The starting design was a 67-residue minibinder that lay with its first two helices against a bacterial ASCH domain-containing protein. All structures and effects on binding described here came from computational prediction, not from laboratory measurement.

Target sequence: MTVSKWYQKRAGQAEHLVYLNKEGKELEKLLNKEKTMIIRGAAGKKLPLGGRVKVGDLAYFVETGGSLLVTHRGVITQVSESEKMTKEESVAFVQRYEKELNLSKKQYDRWAGKKYLAVFEIDHIEELKPFTYQRGKNMDDWVITDSIEEIKA

Starting binder sequence: QLDSLAYRRRASLEYFLRYYRAQGYSKEEIARLFREFRARREERRERSGSEDYFSDEDEQAFLALLQ

The two are predicted to dock like this:
Amino acid sequence: MTVSKWYQKRAGQAEHLVYLNKEGKELEKLLNKEKTMIIRGAAGKKLPLGGRVKVGDLAYFVETGGSLLVTHRGVITQVSESEKMTKEESVAFVQRYEKELNLSKKQYDRWAGKKYLAVFEIDHIEELKPFTYQRGKNMDDWVITDSIEEIKA
Amino acid sequence: QLDSLAYRRRASLEYFLRYYRAQGYSKEEIARLFREFRARREERRERSGSEDYFSDEDEQAFLALLQ
Repeated sequence: MTVSKWYQKRAGQAEHLVYLNKEGKELEKLLNKEKTMIIRGAAGKKLPLGGRVKVGDLAYFVETGGSLLVTHRGVITQVSESEKMTKEESVAFVQRYEKELNLSKKQYDRWAGKKYLAVFEIDHIEELKPFTYQRGKNMDDWVITDSIEEIKA
Repeated sequence: QLDSLAYRRRASLEYFLRYYRAQGYSKEEIARLFREFRARREERRERSGSEDYFSDEDEQAFLALLQ
């Protein structure tokens, strides 16, 4: 898989496999610039929270629905993580990025109210020669690896 | 690993410079593109209170790296 000349991966720099909700058309919205951010959240600082996603990292996209087919890659261009929040602060956090997130109602309901949230701006999305994600037993919707080649079928 | 706003802003500056240099843009073009990038982040700040904006100090640091 060919990576742009600008991408000079540093030792220990992560690469990311990121699920996008197909029913909510998240990948479609990113491709059409109707969405420029992805959100994740939890009750604690679990993956991908806690500073584990850095500006300049590559994110490889797979849609929900079982295909495991990775078709696109983008660049993480911004990371904004919260501290622990009340429900009201969490709702306000999501609303702050509402335009960039462009969430379906189901996706909004999934994230608004989580005690910890992070948003990740995506740019420079490019189409790839598709490959299959070698999922194994991993059930996470955001996978961090040293290299995407390690999880390629 | 550092997760401060200052760290993320610096990382954004370094990413921006590295990306556009590799695309073959001149220093003058990169400076213009950065100011447009900064303006979009400022618009987001004004609309929604986003903390991911760049100050005059950040821009001066960027221009120094660009030299």

On binder helix 1, Y15 and Y19 rested against a patch that included target W6 and H124, while R8 hydrogen-bonded to the backbone of target V79. Helix 2 made a more polar interface, with R41, R44 and R47 reaching among target Q78, E100 and E121, and S48 touching target R96. Each round tested one replacement against the reference, the best design up to that point.

Round 1 tested Y19→K in helix 1, and predicted affinity was lower. The tyrosine had packed against target W6 and H124, whereas the lysine variant could not be placed on the target with confidence. A flexible, charged chain was probably a poor substitute for a flat ring beside these aromatic residues.

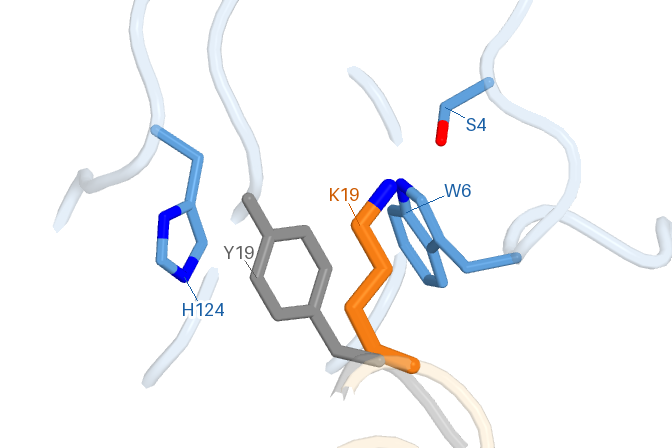
Y19→K laid onto the earlier pose near target W6 and H124, with the old side chain gray, the new one orange and target residues blue. Here and below, any dashes link polar atoms that lie close in one sampled model; the text goes by what most predictions agree on, which may be fewer bonds.

In round 2, R8→F also lowered predicted affinity. This helix 1 arginine had hydrogen-bonded to the backbone of target V79, which a phenylalanine side chain cannot do. No reliable pose emerged, so it was unclear whether the missing bond or the rigid, nonpolar ring was responsible.

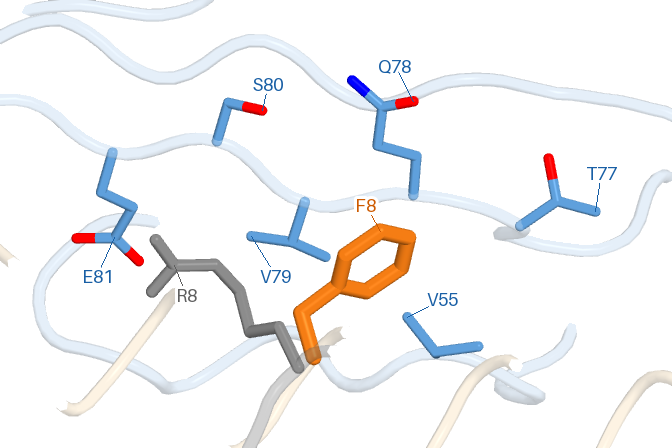
R8→F laid onto the earlier pose, with target V55 and T77 through E81.

Round 3 made the replacement R47→F in helix 2, with lower predicted affinity as the result. The arginine had formed a salt bridge with target E100 while lying against the like-charged K99. The variant's placement was uncertain, but giving up the salt bridge plausibly cost more than relieving the repulsion gained.

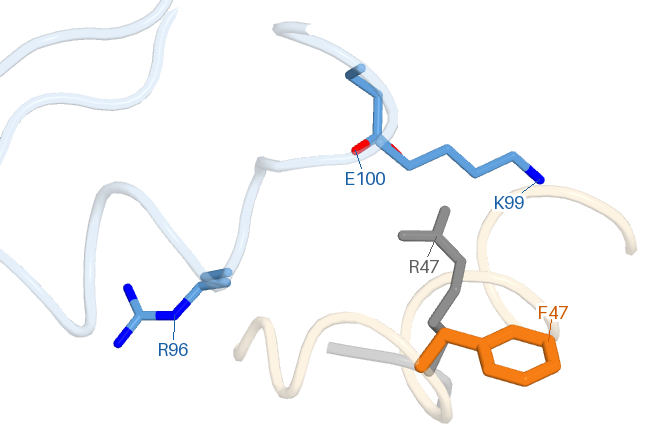
R47→F laid onto the earlier pose beside target R96, K99 and E100.

R44→L, in round 4, gave lower predicted affinity. From helix 2, the arginine had hydrogen-bonded to target Q78 and paired with both E100 and E121. Leucine offers neither charge nor a side-chain hydrogen bond donor, which may explain why no convincing binding arrangement was found. The starting design remained the reference.

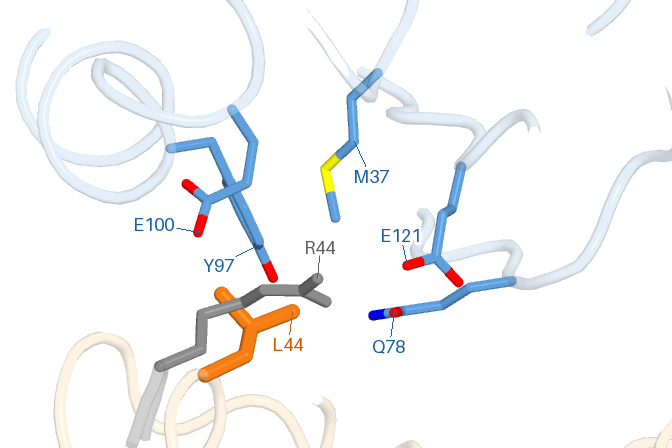
R44→L among target M37, Q78, Y97, E100 and E121.

Round 5 introduced F37→Y in helix 2, and predicted affinity was much higher. The phenylalanine had made no consistent contact with the target, but the tyrosine packed against target E121 and hydrogen-bonded to it. A ring hydroxyl suits a carboxylate partner and appeared to provide a new anchor.

The pose also shifted. Binder E14 gained a salt bridge with target R10, R8 settled against target V55, and Y15 exchanged packing on V55 for target Y7. Binder R18 and R47 no longer sat close to the like charges of target R10 and K99. The benefit may therefore have been spread across the interface. This variant became the reference.

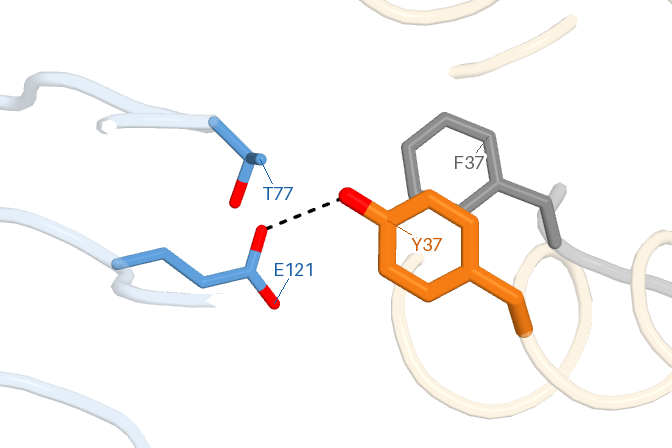
F37→Y with target T77 and E121.

Predicted affinity was higher again with S48→T in round 6. The serine, in helix 2, had packed on target Y97 and made a backbone hydrogen bond with target R96. Threonine lacked that bond but packed against both residues, suggesting that its extra methyl group filled a small space. Although binder R47 again approached the positive charge of target K99, T48 was carried forward with Y37.

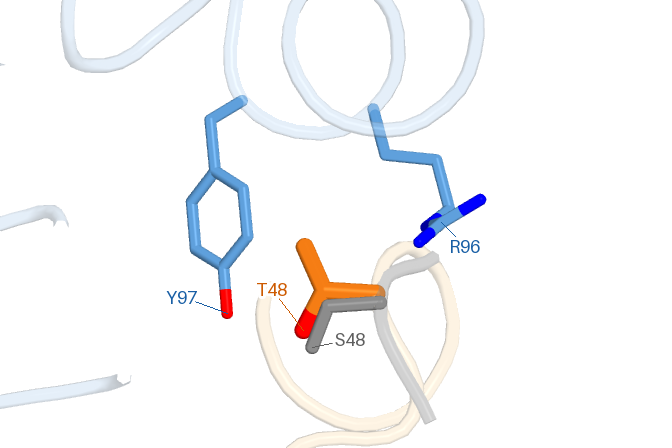
S48→T beside target R96 and Y97.

Round 7 tried R8→S, which left predicted affinity about the same. In the current reference the arginine packed on target V55, and serine did so too, though a salt bridge between binder D3 and target K54 disappeared. Arginine thus seemed dispensable in this setting. The round 2 result might have reflected phenylalanine's bulk or the earlier pose. The reference kept R8.

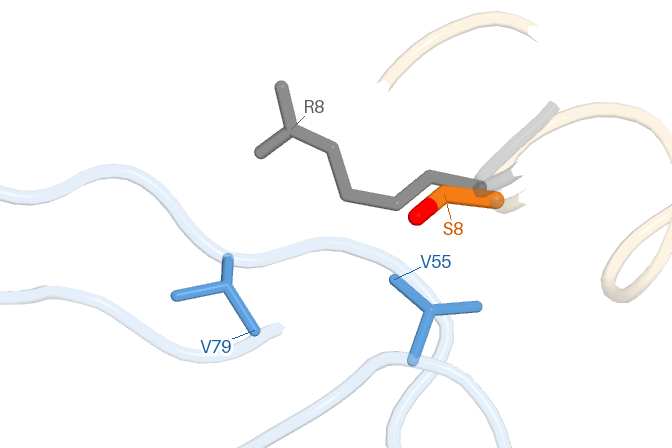
R8→S near target V55 and V79.

With S12→Q in round 8, predicted affinity was higher. Both residues hydrogen-bonded from helix 1 to the backbone of target T77, but glutamine also packed against target V55. Its longer chain evidently added contact surface while preserving the polar link.

Nearby contacts rearranged as well. Binder Y7 moved its hydrogen bond from target R10 to the backbone of target A11, and R8 gained packing on target K54. Binder Y15 left target G56 and packed on Q8, which R18 no longer did. Q12 joined Y37 and T48 in the new reference.

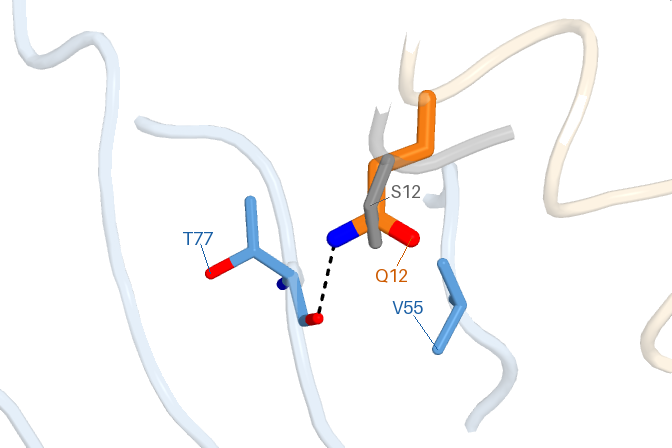
S12→Q with target V55 and T77.

Round 9 examined R41→K in helix 2 and found little change in predicted affinity. The arginine had hydrogen-bonded to target Q78 and the T77 backbone, packed on Q78 and formed a salt bridge with E121. Lysine retained only the hydrogen bond to Q78. That bond and a positive charge may have sufficed, but the contacts did not explain why the losses cost so little. R41 stayed.

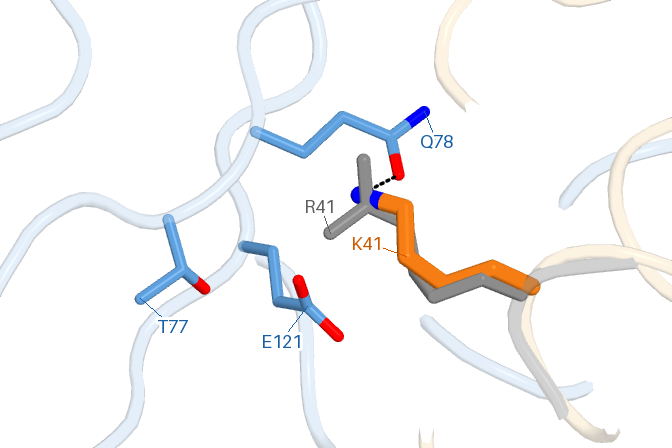
R41→K near target T77, Q78 and E121.

Predicted affinity was essentially unchanged by D3→E in round 10. Either acid, in the loop before helix 1, only grazed target K54. Lengthening the side chain at this edge of the interface created no firmer contact, and the replacement was not kept.

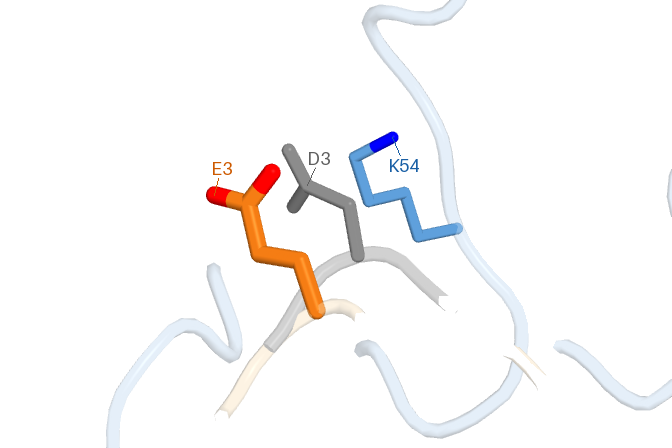
D3→E beside target K54.

Round 11 tested T48→L, for which predicted affinity was much lower. Leucine packed on target R96 and Y97, just as threonine had. Elsewhere, binder R41 lost its hydrogen bond to the target T77 backbone, and A22 gained contact with target W6. Because the lysine variant had shed the same bond without harm, that loss was an unlikely full explanation. Taken with round 6, the result suggested room for a small side chain that leucine exceeded, although the missing hydroxyl could also have mattered.

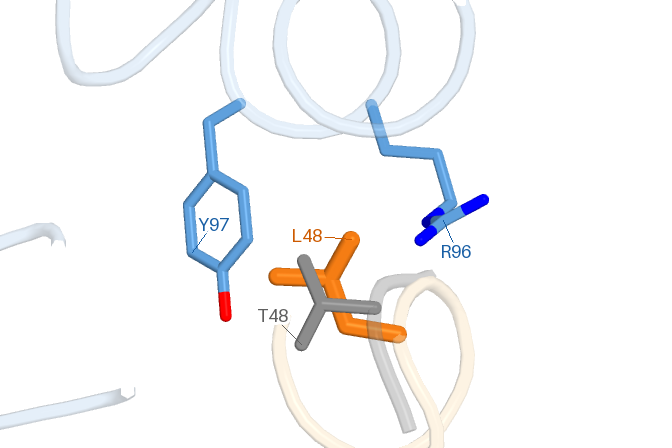
T48→L against target R96 and Y97.

Y19→F, in round 12, made no appreciable difference to predicted affinity. Phenylalanine preserved the packing on target W6 and H124 but could not make the tyrosine's hydrogen bond to the backbone of target I125. Binder R8 and Q12 picked up packing on target Q13 and T77, respectively. The hydroxyl appeared to contribute little, and the reference was left as it was.

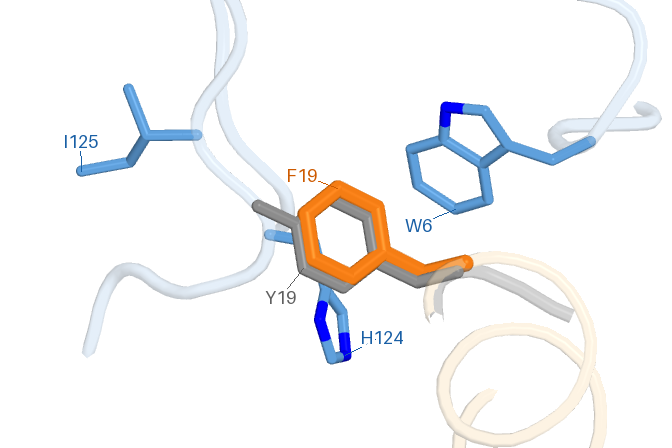
Y19→F with target W6, H124 and I125.

In round 13, Y19→A gave lower predicted affinity. Alanine still touched target W6 and H124, but with only a methyl group, and the bond to I125 was gone. Binder F16 and A22 gained packing on target T77 and W6, while the contacts that Y7, R8 and Y15 had acquired in round 8 were lost. Together, the lysine, phenylalanine and alanine variants pointed to the aromatic ring as the useful feature of position 19.

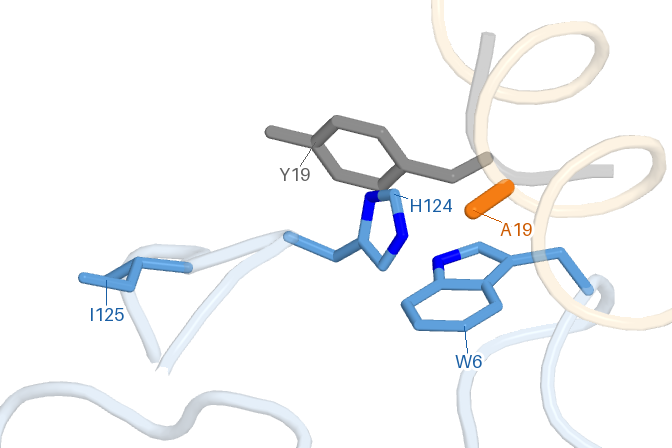
Y19→A with target W6, H124 and I125.

Round 14 placed R18→P in helix 1, and predicted affinity was much lower. The arginine had packed on target W6 and hydrogen-bonded to its backbone; proline kept only the packing. Binder Y15 and A22 found additional contacts, but Y7, R8 and A11 lost theirs with target A11, K54 and R10, respectively. Proline lacks the amide hydrogen that helical bonding requires, so it may have disturbed the helix as well as removing an interface bond.

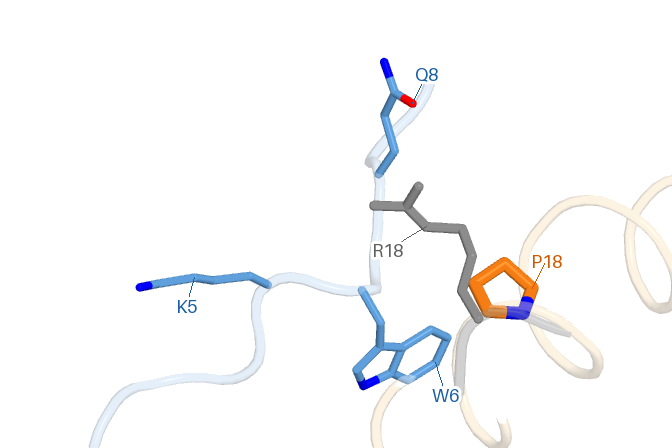
R18→P near target K5, W6 and Q8.

Much lower predicted affinity followed R44→F in round 15. In the reference, the arginine packed against target M37, Y97 and E100, hydrogen-bonded to Q78 and formed salt bridges with E100 and E121. The phenylalanine variant, like the leucine one, had no dependable pose. Both results suggested that hydrophobic surface could not replace a positive charge between these acidic residues.

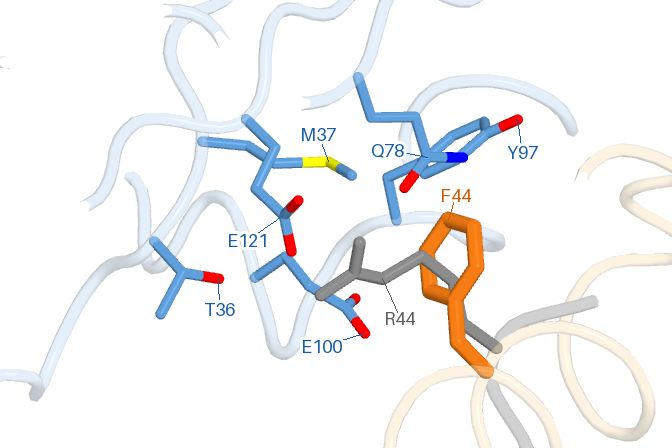
R44→F among target T36, M37, Q78, Y97, E100 and E121.

Round 16 tested E43→W in helix 2, and predicted affinity was much lower. The glutamate had formed a salt bridge with target K99, despite lying near the like-charged E100. Tryptophan packed on E100 instead, and binder R47 no longer lay close to the charge of K99. Easing these repulsions apparently did not make up for losing the salt bridge and putting a large ring on a charged surface.

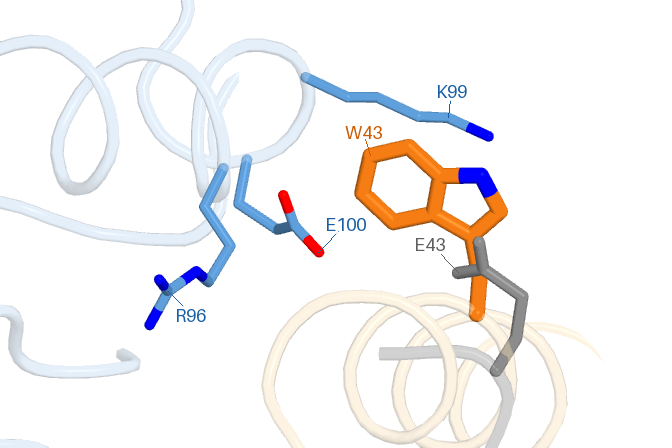
E43→W beside target R96, K99 and E100.

The best design overall was the reference established in round 8, which carried S12→Q + F37→Y + S48→T. Its predicted affinity was much higher than that of the starting design, and its interface was modelled with confidence.

Final binder sequence: QLDSLAYRRRAQLEYFLRYYRAQGYSKEEIARLFREYRARREERRERTGSEDYFSDEDEQAFLALLQ

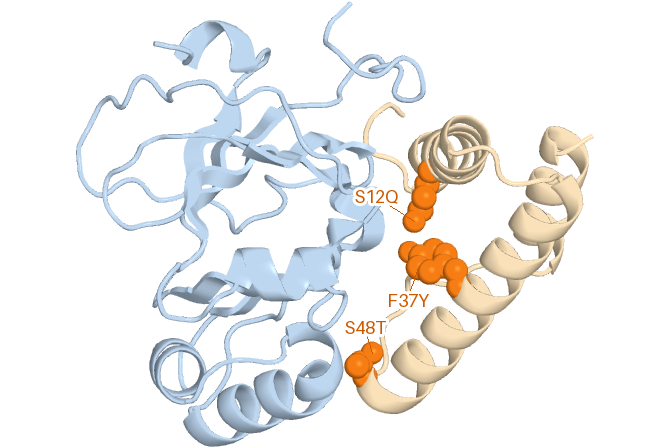
The final complex, with the target pale blue, the binder pale orange and the side chains that differ from the start as orange spheres.

For this target, the predictions favored a binder with aromatic packing on helix 1 and complementary polar groups on helix 2. Position 19 called for a ring, tyrosine or phenylalanine, against target W6 and H124, and position 12 did better with a glutamine reaching both V55 and the T77 backbone. On helix 2, the preferred residues were a tyrosine at 37 bonding to target E121, an arginine at 44 bridging E100 and E121, and a compact threonine at 48 against R96 and Y97. Binder E43 and R47 were best left paired with target K99 and E100.

There was latitude for glutamate at position 3, serine at 8 and lysine at 41. The predictions argued against hydrophobic replacements at the charged positions 43, 44 and 47, phenylalanine at 8, proline at 18, lysine or alanine at 19, and a side chain as large as leucine at 48.